The target is a DUF806 family protein from Lactobacillus.

Target sequence: MATPVSKIATYLKNNVDKLDPQIKKEHIYGMMISPNERTTTEPIILVTEMPGGHHTYGNNAPILTKGKIQITIYYPKNYREDMESLELSLKAFLLSKKITCYSDAGHVLTPDNQQITNTLKFNFIKEDI

Starting minibinder: DSDEEIFRRIMNEPGYREIYEMMIEGGYTPEQARRVLVEMAKRGYVPSLETVNHYYMQARRMLLDMEAQQ

Predicted structure:
């Protein structure tokens, strides 16, 4: 049975043609970035699960289970392409799968080099995905 | 302390040992995982999958440096 992280990473990989062209299938990861990732010029997209899911209350019956995932985008040093377009396309695509962005951390420069990161957080109903 | 002494020490800590095993399952070779975790320990980072991914560029830099030395 596929996990939410695995399902969402697969949704992205299988639909890169519907995402901003900056996003490449080979740079999308679930849970862990591969040690074989070599890009220094293209964004890396990492999907992880985060704590905070909970059950919706119901009378002794199975209930809807809320889930949360985090998508972290690592942009290369001195990246000058349209980061907002990339991020909007992710949000729009995931919304079409009923996966709703509730947090956008904004662009943060890393302290030890000049990379840019953004962290997006999403809510969903586990049974819907 | 040498890198081997540091690695031996951290493999006796449950947090580092668990992360090492996850890194192997995630496609790291033992040498790659050892190098990254030793450098994390030297820097005082907390052992977790989040920490490994959070500092991805440092981990990738260490691995690229290892390959350049061959």

All structures and binding changes here are computer predictions, not measurements.

## Round 1: His54

Which way does predicted affinity move with phenylalanine in place of the binder's His54? The starting design has no reliable pose, so this helix 4 residue has no assigned contacts.

Result: Nowhere; the prediction stays about level. The pose remains uncertain, and His54 stays.

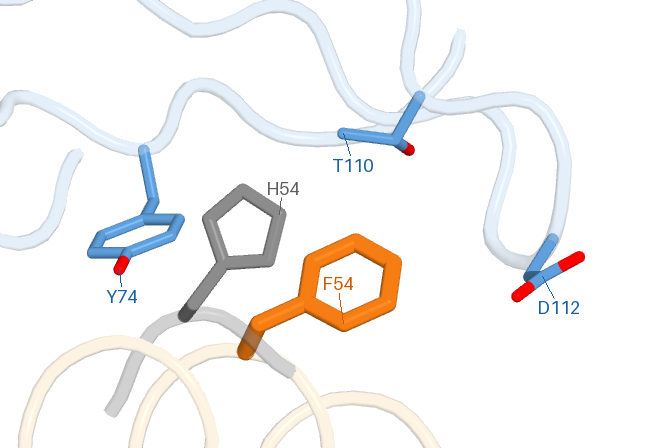
Phenylalanine (orange) in place of His54 (gray), with target Tyr74, Thr110 and Asp112 (blue). Throughout, dashed lines are the polar contacts of just the one model drawn; a bond that most other predictions lack is treated as absent in the text.

## Round 2: Met57

If the binder acquires phenylalanine in place of Met57, also on helix 4, where would predicted binding go? Met57 has no assigned contacts either.

Result: Upward, most likely, and this becomes the running best. A credible pose appears, with Phe57 against target Ile44, Tyr74 and Gln115. The rigid ring probably fills this largely hydrophobic patch better than flexible methionine.

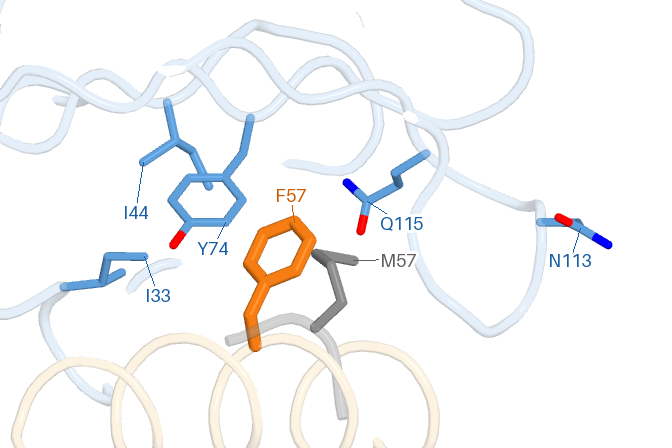
Phenylalanine in place of Met57, with target Ile44, Tyr74 and Gln115.

## Round 3: Tyr28

Weaker or stronger in the prediction: the binder with methionine in place of Tyr28? This loop tyrosine rests on target Met32 and Pro35.

Result: Much weaker, as modelled, with no dependable pose. Methionine is hydrophobic but may miss the flat face that a ring offers to proline.

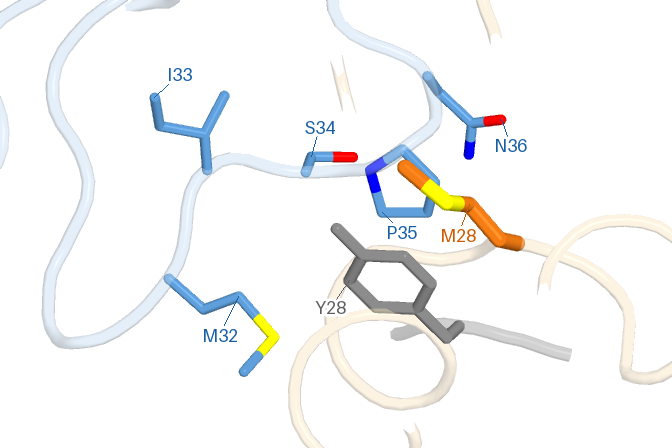
Methionine in place of Tyr28, overlaid on the earlier pose near target Met32 and Pro35.

## Round 4: Tyr28

Suppose you could order a variant with leucine in place of Tyr28, the ring against target Met32 and Pro35. Is it predicted to bind better or worse than the running best?

Result: Far worse; predicted binding drops and the pose becomes uncertain. A second aliphatic substitute suggests that hydrophobicity alone is insufficient here.

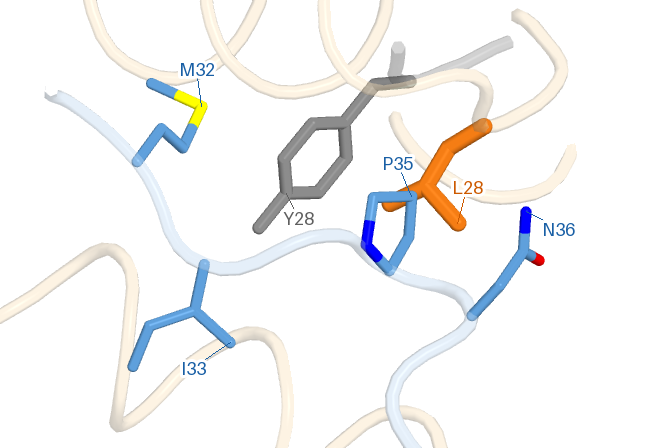
Leucine in place of Tyr28, overlaid on the earlier pose near target Met32 and Pro35.

## Round 5: Gln32

Is alanine in place of the binder's Gln32 positive, negative or null for predicted affinity? This helix 3 glutamine only grazes target Pro35.

Result: Negative, most likely. The binder is no longer placed reliably, which so faint a contact does not readily explain.

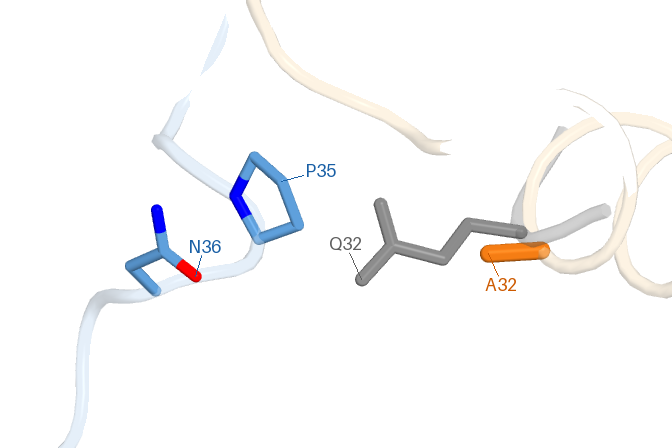
Alanine in place of Gln32, with target Pro35 and Asn36.

## Round 6: Leu49

Is tryptophan in place of Leu49 a predicted gain in affinity? This helix 4 leucine leans on target Met31.

Result: No, it reduces predicted affinity and leaves the pose unsettled. Tryptophan may be too bulky for the space that leucine fits.

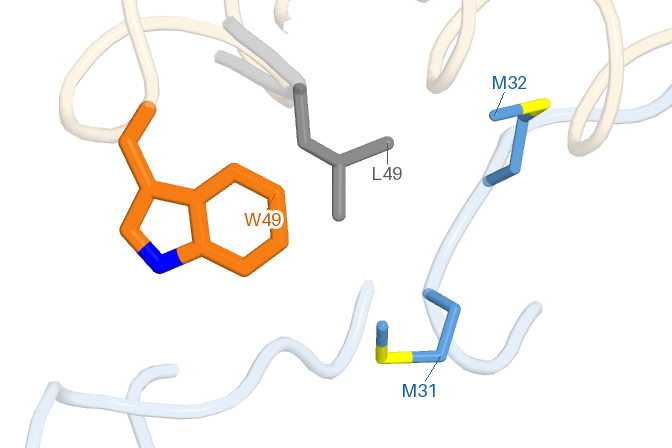
Tryptophan in place of Leu49, overlaid on the earlier pose near target Met31 and Met32.

## Round 7: Leu64

Where does predicted affinity go with glutamate in place of Leu64, which lies along target Arg38 from helix 4?

Result: It stays about where it was, and Leu64 is kept. Glu64 forms a salt bridge with Arg38, perhaps worth no more than the packing it replaces.

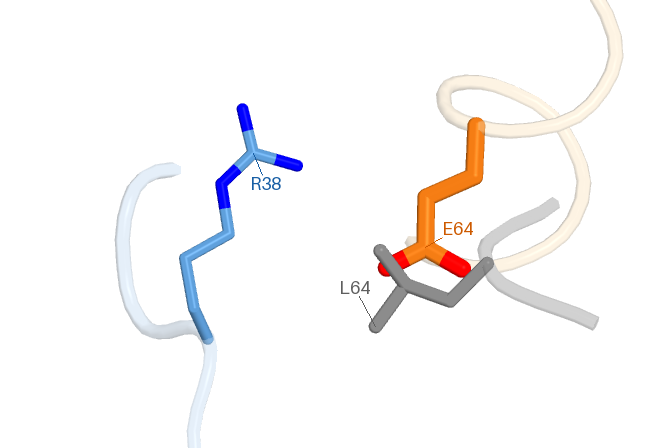
Glutamate in place of Leu64, with target Arg38 in the variant's pose.

## Round 8: Glu67

Imagine the running best with threonine in place of Glu67, a helix 4 residue salt-bridged to target Arg38. How would predicted binding move?

Result: Probably nowhere, so Glu67 stays. Thr67 makes no lasting target contact. The bridge seems dispensable, as charge pairs exposed to water often are.

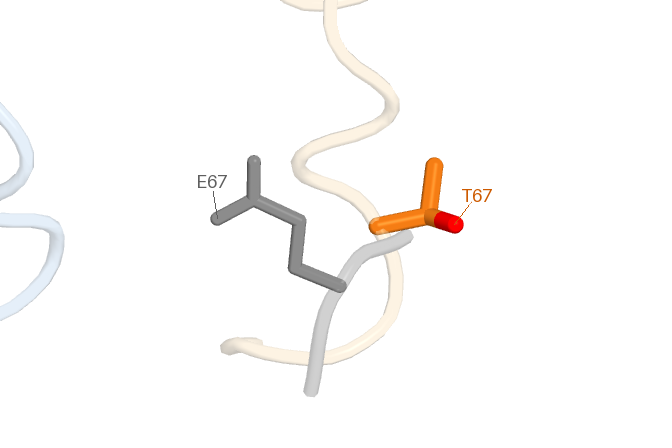
Threonine in place of Glu67, with no target residue close enough to draw.

## Round 9: Phe57

Is the binder predicted to be weaker or stronger with leucine in place of Phe57? The ring contacts target Ile44, Tyr74 and Gln115.

Result: Neither, by prediction, and Phe57 remains. Leu57 touches target Gln114 and Gln115, while binder Arg60 gains a hydrogen bond to the backbone of target Arg38. That bond may offset the lost ring contacts.

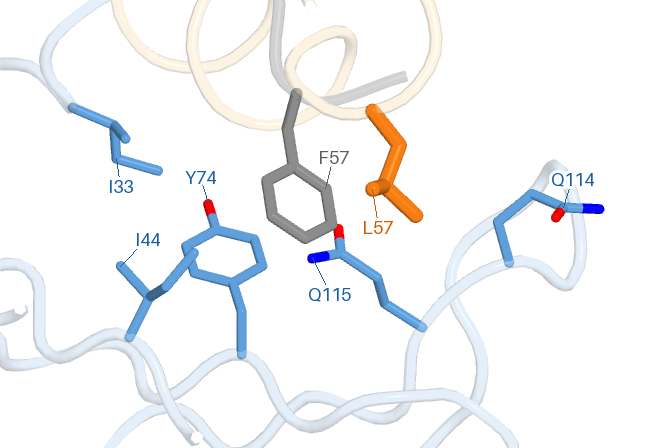
Leucine in place of Phe57, with target Ile44, Tyr74, Gln114 and Gln115.

## Round 10: Leu49

Would a variant with proline in place of Leu49, which touches target Met31, be expected to bind better or worse?

Result: Worse; predicted binding falls, and no clear pose emerges. Proline has less reach and may distort the helix. Like tryptophan, it seems a poorer fit than leucine.

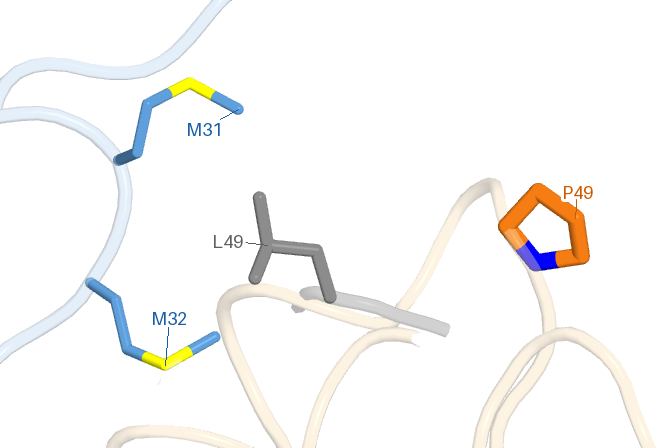
Proline in place of Leu49, overlaid on the earlier pose near target Met31 and Met32.

## Round 11: Tyr28

How would you rate glutamate in place of Tyr28 for predicted affinity: positive, negative or null? The tyrosine covers target Met32 and Pro35.

Result: Strongly negative, most likely, with no trustworthy pose. Besides removing the ring, the mutation presumably sets a charge against nonpolar side chains.

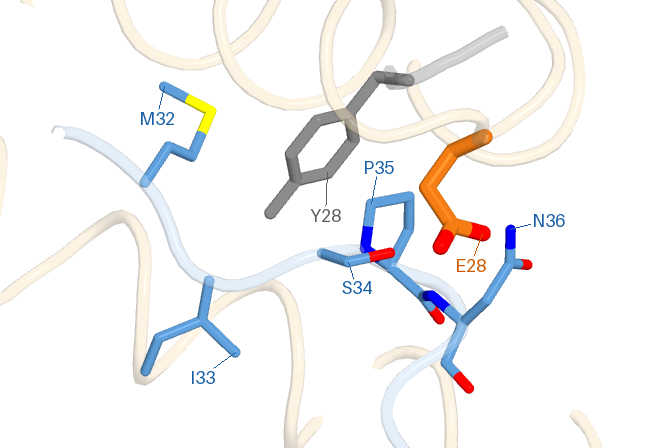
Glutamate in place of Tyr28, overlaid on the earlier pose near target Met32 and Pro35.

## Round 12: Gln58

Does phenylalanine in place of Gln58 raise predicted affinity? This helix 4 glutamine sits against target Asp112.

Result: No, predicted affinity is essentially unchanged, and the mutation is dropped. Phe58 also touches only Asp112, so the added bulk apparently finds no new partner.

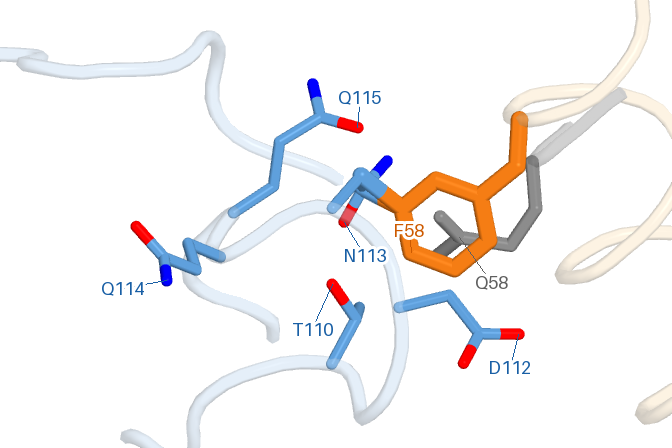
Phenylalanine in place of Gln58, with target Thr110, Asp112 and Gln115.

## Round 13: Gln58

In which direction does predicted affinity move with isoleucine in place of Gln58, the neighbor of target Asp112?

Result: Sharply upward in the prediction, giving a new running best. Ile58 contacts both Pro111 and Asp112, and the pose shifts. Binder Tyr45 now meets target Asp112, binder Tyr55 meets Pro111, and the backbone of binder Asn53 hydrogen-bonds to Tyr74. In exchange, binder Leu49 and Asn53 let go of target Met31, and Tyr28 leaves target Met32. A compact, branched hydrophobe probably fits this loop more snugly than glutamine or phenylalanine.

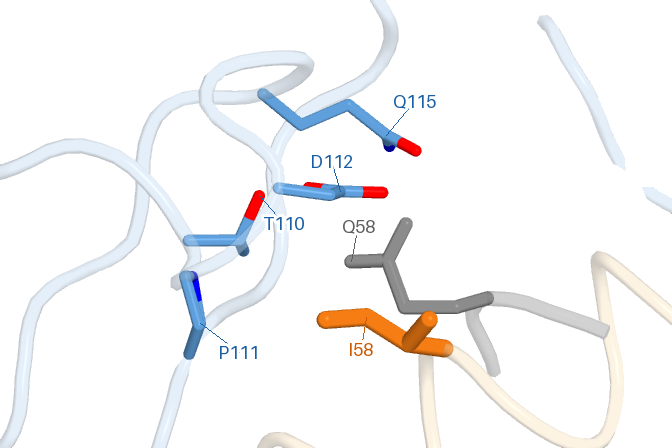
Isoleucine in place of Gln58, with target Pro111 and Asp112.

## Round 14: Phe57

If the running best takes valine in place of Phe57, what happens to predicted binding? The ring now contacts target Ile33, Tyr74, Thr110 and Gln115.

Result: It most likely falls a long way. Val57 reaches only Tyr74, and the pose shifts. Binder Tyr56 loses its hold on target Met32 and Ile33, and binder Arg60 also leaves Ile33. Valine seems too short for a site that earlier accepted leucine.

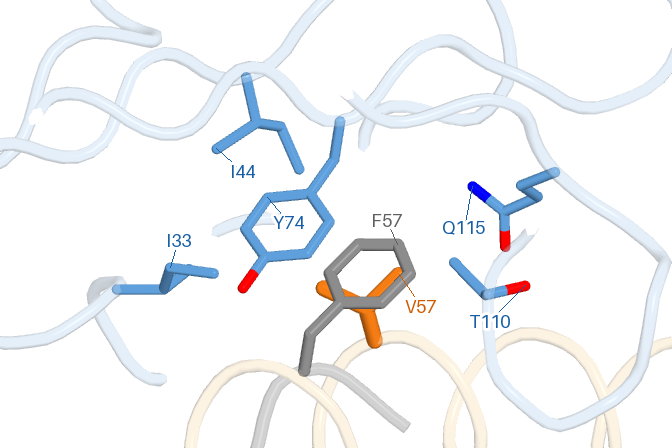
Valine in place of Phe57, with target Ile33, Tyr74, Thr110 and Gln115.

## Round 15: Tyr56

Weaker or stronger, as modelled: lysine in place of Tyr56? This helix 4 tyrosine rests on target Met32 and Ile33 and hydrogen-bonds to the Ile33 backbone.

Result: Stronger in the prediction, so lysine joins the running best. Lys56 still touches Met32 and hydrogen-bonds to the backbone of target Met31. Binder Met22 gains contact with Met31, and binder Met23 and Tyr28 with Met32. The slimmer side chain may let these neighbors close in.

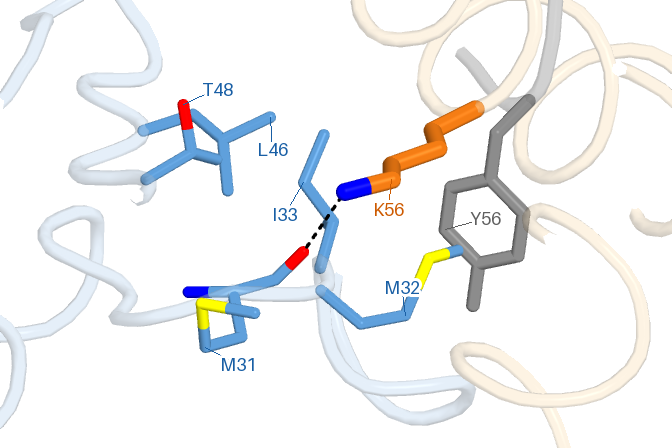
Lysine in place of Tyr56, with target Met31, Met32 and Ile33.

## Round 16: Ile58

You are considering threonine in place of Ile58, which nestles against target Pro111 and Asp112. Should you expect better or worse binding?

Result: Far worse; predicted binding drops and the pose is in doubt. Threonine is also branched but is smaller and polar, so nonpolar surface probably matters alongside shape.

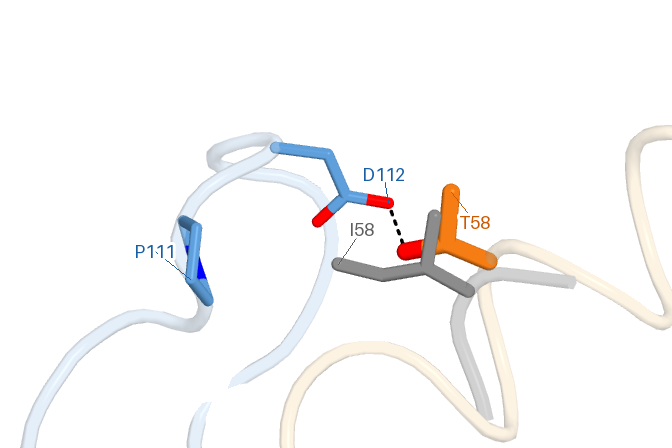
Threonine in place of Ile58, with target Pro111 and Asp112.

## Round 17: Tyr28

Positive, negative or null for predicted affinity: arginine in place of Tyr28? The tyrosine now spans target Met32, Ile33, Ser34 and Pro35 and hydrogen-bonds to the Ile33 backbone.

Result: Strongly negative, most likely, and no firm pose survives. Arginine can donate hydrogen bonds, but its flexible, charged side chain apparently cannot stand in for the ring.

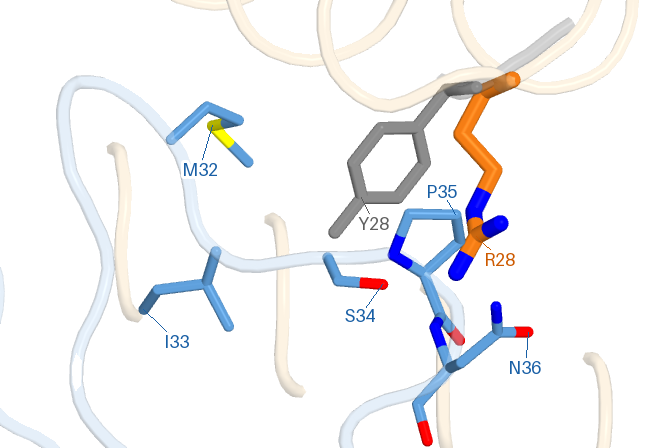
Arginine in place of Tyr28, overlaid on the earlier pose near target Met32 through Asn36.

## Round 18: Arg60

Does the binder gain predicted affinity with asparagine in place of Arg60, which touches target Ile33 from helix 4?

Result: Yes, predicted affinity improves, and the mutation is carried forward. Asn60 keeps the Ile33 contact and hydrogen-bonds to the backbone of target Ser34 and Glu37. Binder Arg61 trades target Asp112, Gln114 and Gln115 for a hydrogen bond to the Thr39 backbone, and binder Glu67 regains its salt bridge with Arg38. The short amide seems well placed to satisfy this loop's backbone.

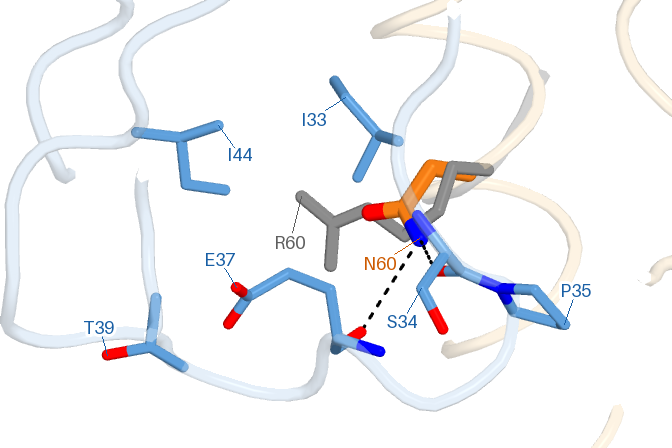
Asparagine in place of Arg60, with target Ile33, Ser34 and Glu37.

## Round 19: Tyr45

Which way does predicted affinity go with glutamate in place of Tyr45, a loop residue lying against target Asp112?

Result: Steeply downward in the prediction, with no reliable pose, so Tyr45 stays. Lost ring packing and repulsion between two carboxylates could both contribute.

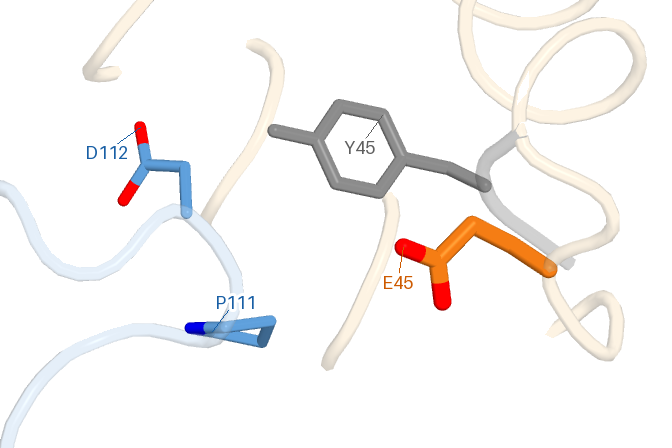
Glutamate in place of Tyr45, overlaid on the earlier pose near target Pro111 and Asp112.

## What this target wants

The overall best carries Lys56, Phe57, Ile58 and Asn60. It is predicted to bind far better than the start, with a confidently modelled interface.

Final minibinder: DSDEEIFRRIMNEPGYREIYEMMIEGGYTPEQARRVLVEMAKRGYVPSLETVNHYKFIANRMLLDMEAQQ

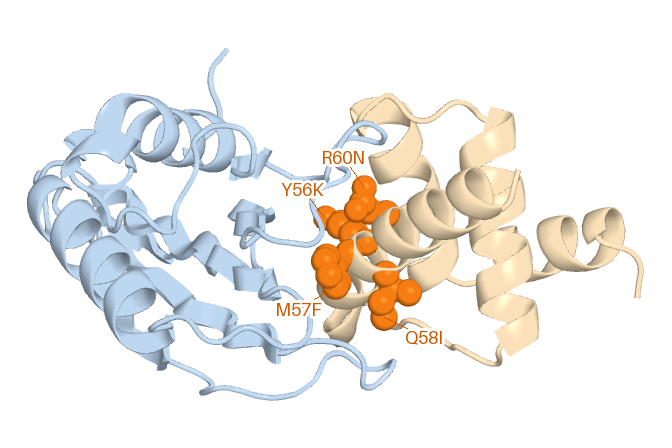
The final complex, with the target pale blue, the binder pale orange and the changed side chains as orange spheres.

The predictions favor an interface built on binder helix 4. Position 57 needs a sizeable hydrophobe, such as phenylalanine, against target Ile33, Tyr74 and Thr110, and position 58 suits isoleucine against Pro111 and Asp112. Beside them, lysine at 56 and asparagine at 60 hydrogen-bond to the target's loop backbone. Binder Asn53 and His54 add hydrogen bonds to target Thr48 and Tyr74, though their importance is not established.

Two binder loop tyrosines appear essential: Tyr28 over target Met32 through Pro35, and Tyr45 against Asp112. The predictions argue against aliphatic or charged residues at 28, an acid at 45, valine at 57 and threonine at 58. In the earlier pose, they also disfavor alanine at 32 and tryptophan or proline at 49, while salt bridges to target Arg38 make little difference.